# Designing a minibinder against a Planctomycetaceae malectin domain-containing protein

The target is a malectin domain-containing protein from Planctomycetaceae.

Target sequence: MTARDHGWVASSGVTGLQTLTIRLDKTAKAPRSYTVRLHFCEPDDVKPGQRVFDVRLGGKSVLEEFDVMATTRTRPKAVVREFKKVTAATELTIDLVARTGTPLLNGVEIVAEDLNRE

Starting binder sequence: MLKVEELELEIAEMKFLDGKEKYAIVLKSPKGNYVVFLNSKNSPEEEVKKFKIEKFSKETLEEVIKILDQ

A model of the two together, with the target as the first chain:
Amino acid sequence: MTARDHGWVASSGVTGLQTLTIRLDKTAKAPRSYTVRLHFCEPDDVKPGQRVFDVRLGGKSVLEEFDVMATTRTRPKAVVREFKKVTAATELTIDLVARTGTPLLNGVEIVAEDLNRE
Amino acid sequence: MLKVEELELEIAEMKFLDGKEKYAIVLKSPKGNYVVFLNSKNSPEEEVKKFKIEKFSKETLEEVIKILDQ
């Protein structure tokens, strides 16, 4: 997991998000396996411990007590967390649960695994 | 290399801690999908349905393509 360029990602996110429901394939009849990458970049002048939250992907807890500033030394610096074998059919739901402050999310990548992407 | 004309649009629904509901845009491509969070006060479902690829800034599209094409 590596930090990426910070400029555009830092300016493109939302704070205070509780639920994100992403339409994938309205005609899906069976679940597919996806690789999901969550992009985070702290927009505010906060210290470690001041923005902490949990994340669930498709109902499964994937991050607990996640703290972007605890993973970087300086702002703005993008952090990407990758999760494989995330199953979803017509849509994927991401839940963010605040522990301290409000949740943060700057971007979501969703890549299907089952077609050996060419 | 992923091209702009290969991008298709879909929506994502957002619910915020303060109870507000908004929409984000999903940029779909053969190499994957990326959710873009809009910096608009209003993104009702009907306005999102009218959203066109040319309404994104060139910078936004280039950054998303860079992310998806890695």

All structures and effects on binding here are presumably reasonable guesses from computational prediction, not measured results.

## V4K+E8K+Y34L+F51Y

Problem: What does V4K+E8K+Y34L+F51Y do to the starting binder?

Solution: The variant is a poorer predicted binder. Only binder Y34, in strand 3, touches the target steadily beforehand, lying against W8, H39 and G107 to E109. Leucine reaches only E109, and binder T60 loses its hydrogen bond to target W8. Removing the broad aromatic ring is the likeliest cause, though it is not tested alone.

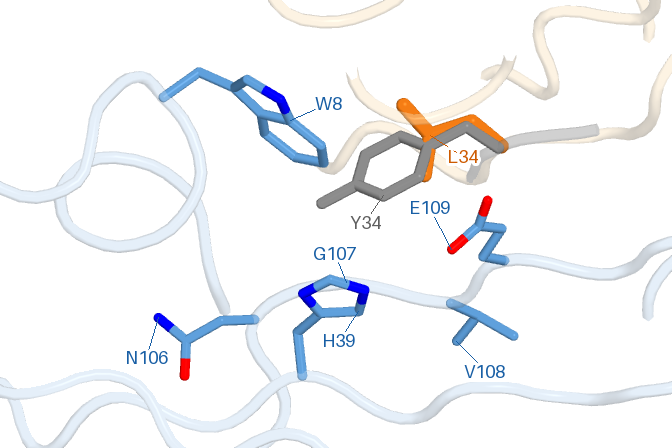
Y34L near target W8, H39 and E109, with the old side chain gray, the new one orange and target residues blue. Here and below, any dashes link polar atoms that lie close in one sampled model; the text goes by what most predictions agree on, which may be fewer bonds.

## E13D+L17I+K31W+E45Q

Problem: How does E13D+L17I+K31W+E45Q compare with the parent sequence?

Solution: It is a poorer predicted binder. In binder strand 1, D13 keeps the salt bridge to target R23, but Q45 in helix 1 cannot. In the loops, I17 loses target Q18 and T102, and W31 gives up a backbone hydrogen bond to target R117. Binder E63 and V64 also leave target W8, so the blame cannot be assigned.

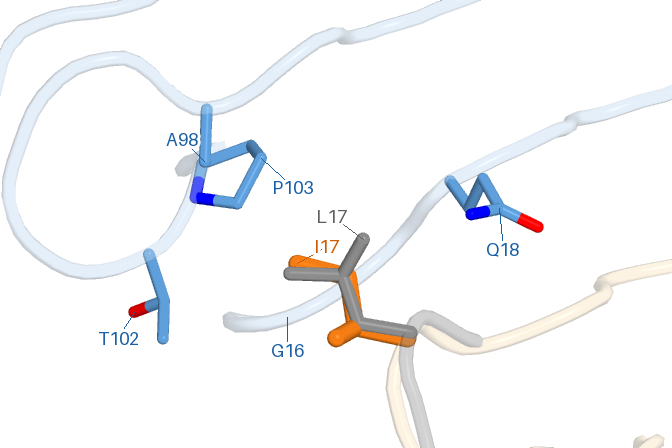
L17I near target G16, Q18, T102 and P103.

## K66D+I67E

Problem: What follows from K66D+I67E in helix 2?

Solution: A poorer predicted binder results, and the pose shifts. Binder position 66 has no steady contact either way. I67 rests on target H39 and E109, whereas E67 holds neither. A carboxylate plausibly suits the neighborhood of acidic E109 less than a hydrocarbon does.

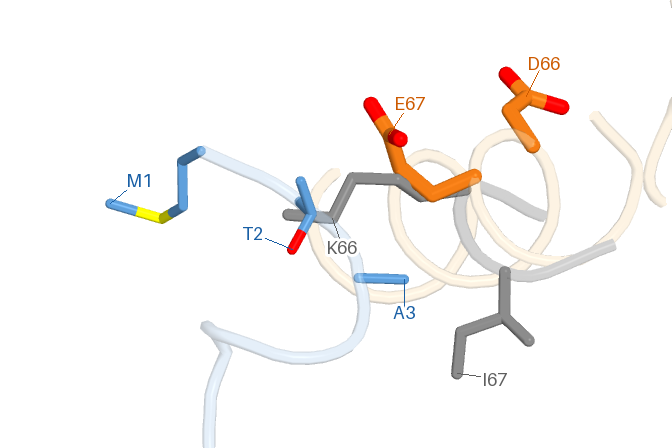
K66D+I67E near target M1, T2 and A3, with the old binder laid onto the new pose.

## A12M+N33L

Problem: What happens with A12M+N33L, in strands 1 and 3?

Solution: This gives a poorer predicted binder. Binder M12 adds target L20 to alanine's contact with I22, and L33 nestles against target I22 and I110. However, the asparagine side chain's hydrogen bond to I110 goes, as does the backbone pairing of binder E13 with target T21. The added bulk may disturb the strands' alignment.

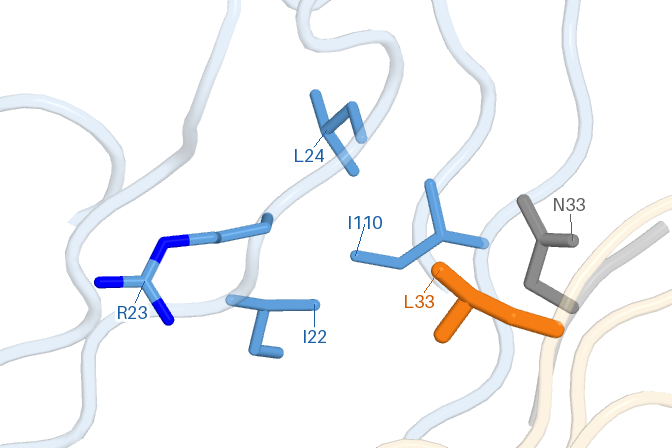
N33L near target I22, L24 and I110.

## N39E+E59K

Problem: Does N39E+E59K change anything?

Solution: The variant is a comparable predicted binder. Binder loop residue 39 loses its hydrogen bond to the backbone of target S11, and K59 in helix 2 only grazes target W8, where glutamate rested. Both original contacts appear dispensable. The parent sequence stays.

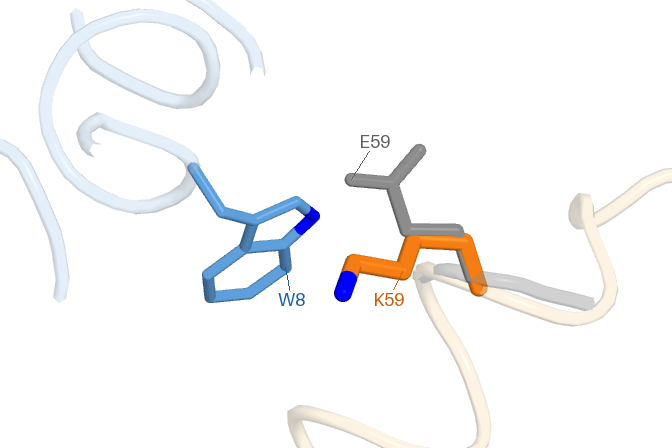
E59K beside target W8.

## K31Y+N33L

Problem: How does K31Y+N33L fare?

Solution: It makes a poorer predicted binder. Binder Y31 loses the backbone hydrogen bond to target R117 and merely brushes V111, A112 and L115. L33 again trades a side-chain hydrogen bond for hydrophobic contact with target I22 and I110. Both N33L variants fall behind, which casts suspicion on leucine without isolating it.

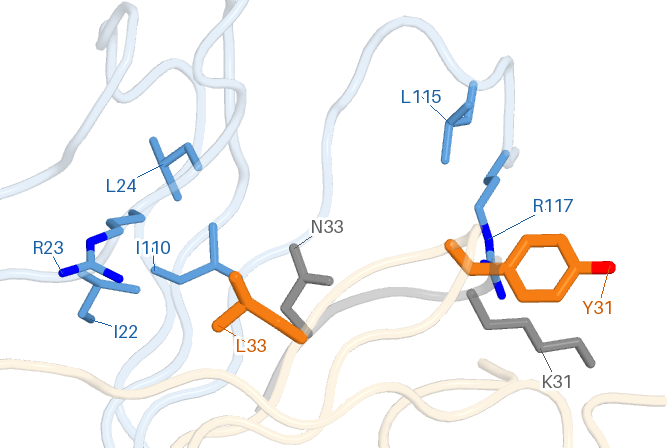
K31Y+N33L near target I22, I110, L115 and R117.

## L17K+E45Q

Problem: What is the effect of L17K+E45Q?

Solution: Predicted binding is about the same. Binder K17 keeps only target Q18, losing the backbone bond to G16 and the contacts with T102 and P103. Binder Q45 drops the salt bridge to target R23. Neither original side chain seems essential, and the parent sequence is retained.

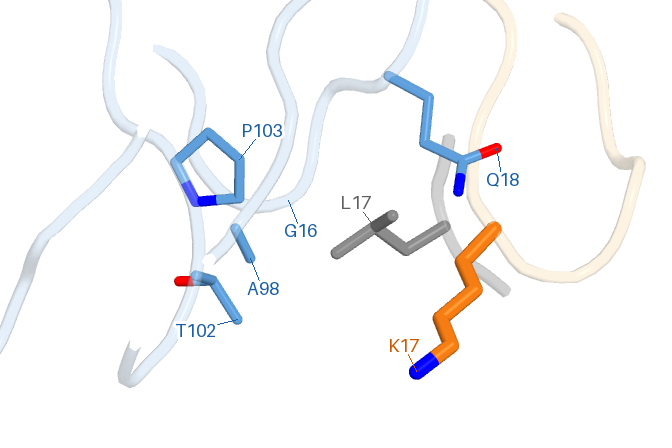
L17K near target G16, Q18, T102 and P103.

## M14L+I25H

Problem: What comes of M14L+I25H, in strands 1 and 2?

Solution: The variant is a better predicted binder and becomes the parent sequence. Binder M14 touches only target L17, whereas L14 meets V14, L17 and L20. Branched leucine plausibly fits this hydrophobic patch more snugly. Binder position 25 has no steady contact before or after, but could act through the fold.

The pose also shifts. Binder Y34 leaves target W8 and takes over from N33 in pairing with the backbone of target I110. N33 now meets target V111 and A112, and binder K31 bonds to target R32.

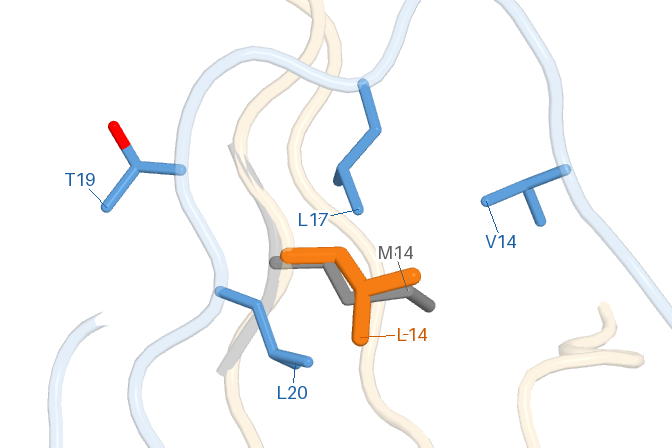
M14L near target V14, L17 and L20.

## I11F+N39Y+I67T+Q70W

Problem: How does the new parent sequence respond to I11F+N39Y+I67T+Q70W?

Solution: It becomes a far poorer predicted binder. Binder F11 in strand 1 loses the backbone bond to target R23, and Y39 loses one to target S12. T67, smaller and more polar than isoleucine, no longer reaches target W8. The terminal W70 simply keeps glutamine's contact with target V111. Losses at several sites probably add up.

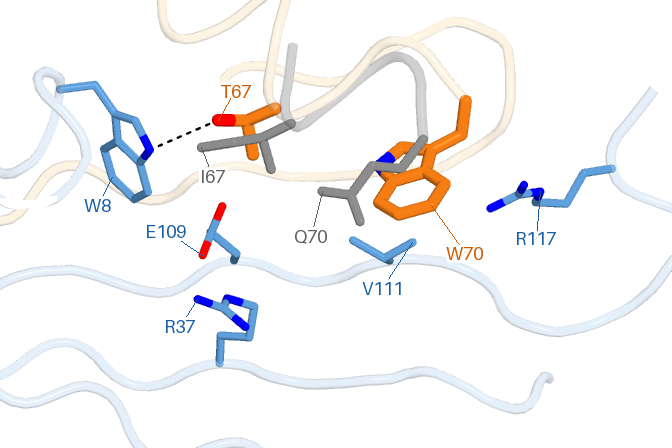
I67T+Q70W near target W8, E109 and V111.

## A12V+F16Y+L17N+N33M

Problem: Where does A12V+F16Y+L17N+N33M lead?

Solution: The result is a far poorer predicted binder with a shifted pose. Binder V12 loses target I22, Y16 loses target V14, and N17 loses the backbone bond to target G16. M33 pairs with target I110, as position 33 did at the start, while binder E13 unpairs from target T21. The substitutions seem to upset the alignment of both contacting strands.

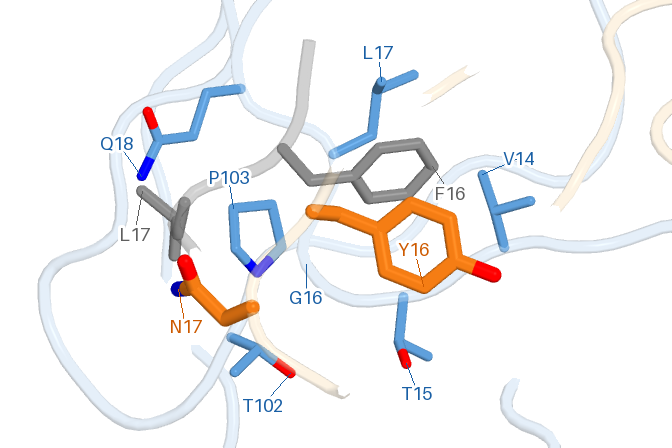
F16Y+L17N near target V14, G16, L17 and Q18.

## E13K+P44E

Problem: What does E13K+P44E do?

Solution: It yields a similar predicted binder and is not carried forward. Binder position 13 pairs with target T21 through its backbone, which may explain why reversing its charge is tolerated. Loop position 44 has no steady target contact as either residue.

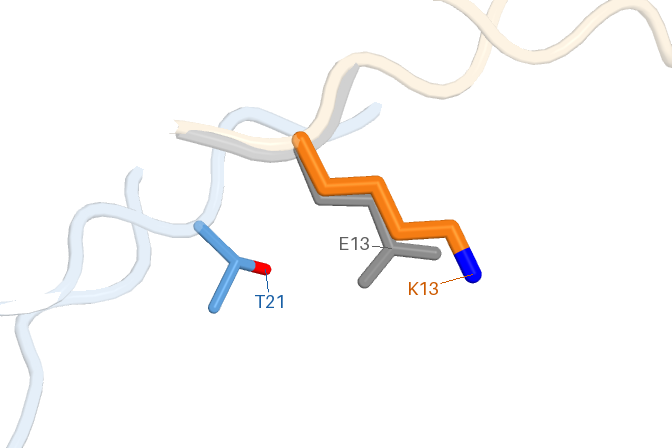
E13K beside target T21.

## K15A+G32A+N33A+E63K

Problem: What is the outcome of K15A+G32A+N33A+E63K?

Solution: This variant is a far poorer predicted binder, and the pose moves. Binder A15 retains the backbone bonds to target Q18 and T19. In strand 3, A32 gains contact with target V111, while A33 swaps the bond to target A112 for pairing with I110. In helix 2, K63 touches target W8 but loses glutamate's hydrogen bonds to the G7 and W8 backbone. Either the slipped strand or the loosened helix could be responsible.

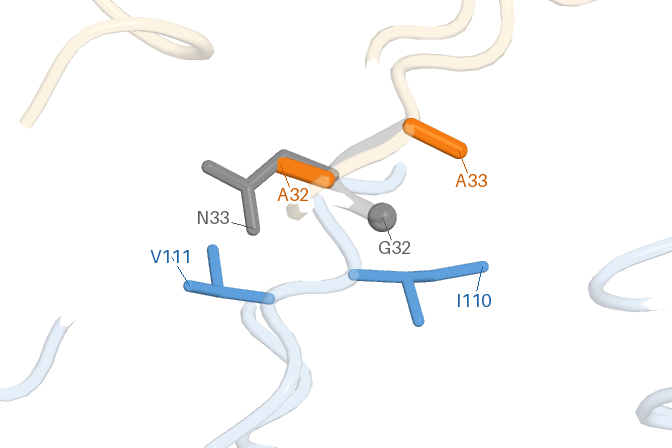
G32A+N33A near target I110 and V111, with the old binder laid onto the new pose.

## E59Q+Q70N

Problem: How does E59Q+Q70N measure up?

Solution: Predicted binding is essentially unchanged, so the parent sequence stays. Binder position 59 has no steady contact in this pose. The shorter N70 only skims target V111, suggesting that glutamine's contact there contributes little.

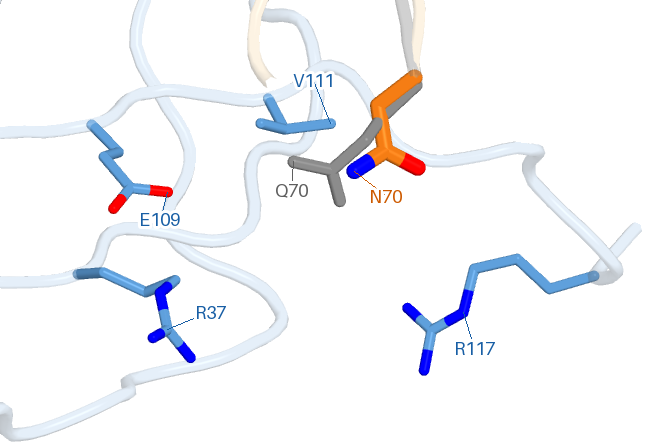
Q70N near target E109 and V111.

## I11V+K15G+E45Q+E63P

Problem: What results from I11V+K15G+E45Q+E63P?

Solution: A poorer predicted binder emerges. Binder V11 and G15 lose their backbone bonds to target R23, Q18 and T19, and Q45 loses the R23 salt bridge. P63 touches target W8 without glutamate's hydrogen bonds. Glycine tends to loosen strands and proline to disrupt helices, so either may contribute.

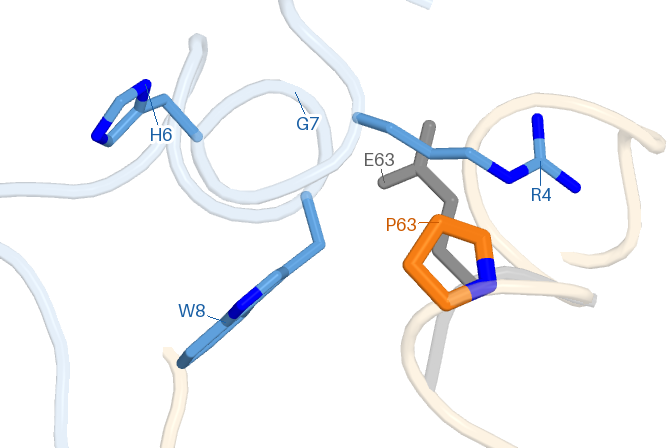
E63P near target G7 and W8.

## Y34V+V64Y

Problem: What about Y34V+V64Y?

Solution: It is a poorer predicted binder. In this pose, binder Y34 lies against target L24, Y34 and I110 and hydrogen-bonds to the backbone of D25. Valine keeps only the I110 contacts. Binder Y64 touches target W8 as valine did, but binder F37 loses that contact. Again the lost tyrosine is a plausible cause, though crowding at W8 is possible.

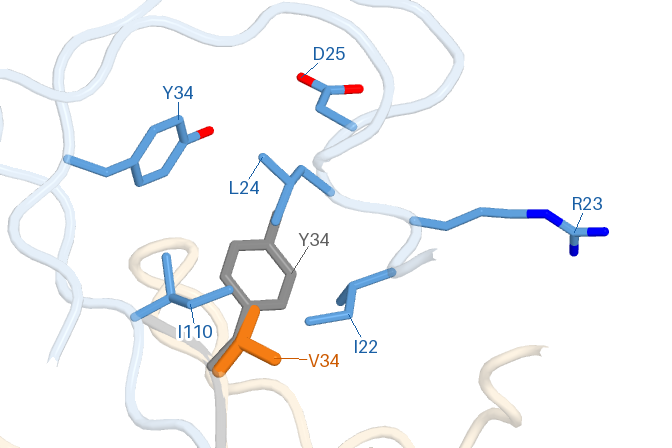
Y34V near target L24, D25, Y34 and I110.

## E13K+N42L+E54S+K55D

Problem: How does E13K+N42L+E54S+K55D perform?

Solution: The variant is a better predicted binder, and all four substitutions enter the parent sequence. Binder loop residue N42 has no steady contact, whereas L42 rests on target V14, extending the hydrophobic cover there. K13 keeps the backbone pairing with target T21, and loop positions 54 and 55 still lack steady contacts. N42L is the most direct explanation, although it is not isolated and a few contacts fade elsewhere, including binder I11 against target R23.

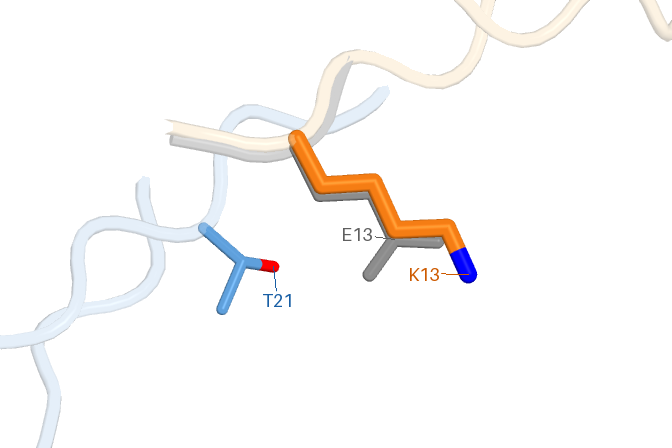
E13K beside target T21.

## K15F+L17S+N39M+Q70L

Problem: What does K15F+L17S+N39M+Q70L do to this parent sequence?

Solution: It produces a poorer predicted binder. Binder F15 keeps its backbone pairing, M39 remains marginal, and L70 still touches target V111. S17 adds a hydrogen bond to target G16 but loses T102, and binder E63 loses its bond to target G7. Since L17K was tolerated earlier, these contacts do not clearly explain the decline.

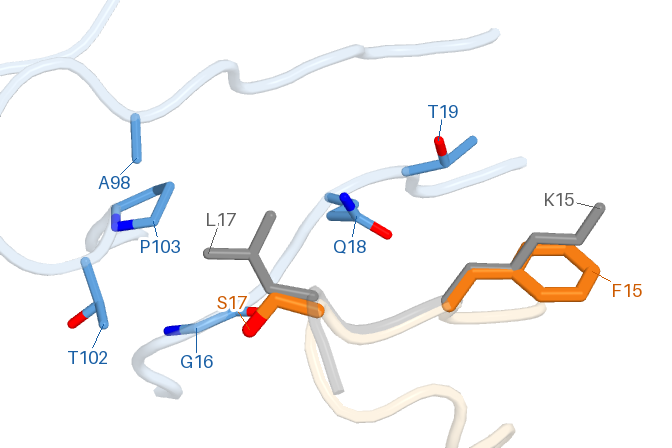
K15F+L17S near target G16, Q18, T19 and T102.

## What this target wants

The best design carries E13K+M14L+I25H+N42L+E54S+K55D. It is a far better predicted binder than the start, with a confidently modelled interface.

Final binder sequence: MLKVEELELEIAKLKFLDGKEKYAHVLKSPKGNYVVFLNSKLSPEEEVKKFKISDFSKETLEEVIKILDQ

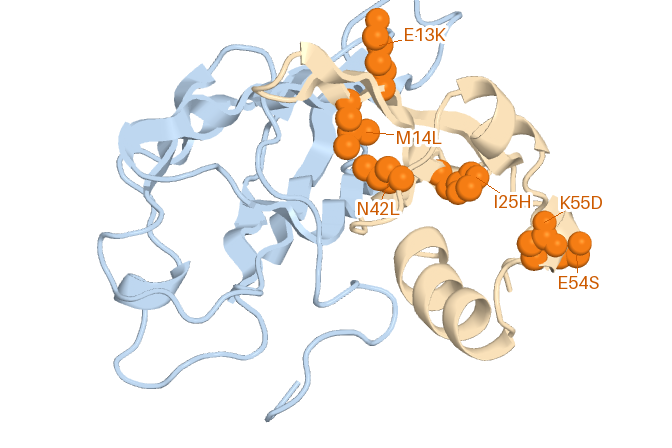
The whole final complex, with the target pale blue, the binder pale orange and side chains that differ from the start as orange spheres.

The predictions favor backbone pairing along two target strands: binder K13 and K15 with target T21, T19 and Q18, and binder Y34 and V36 with target I110 and V108. Position 13 accepts either charge.

They also favor hydrophobic side chains around target V14, L17, L20 and I22, supplied by binder A12, L14, F16, V36, L38 and L42. Tyrosine is favored at binder position 34, offering both a broad ring and a hydrogen bond. Target W8 is covered by binder V35, F37, V64 and I67, while binder E63 hydrogen-bonds to the backbone there.

Because substitutions come in groups, the cautions are inferences. The predictions disfavor replacing binder N33 with nonpolar residues, shrinking Y34, enlarging A12, making I67 polar, and putting glycine at position 15 or proline at 63.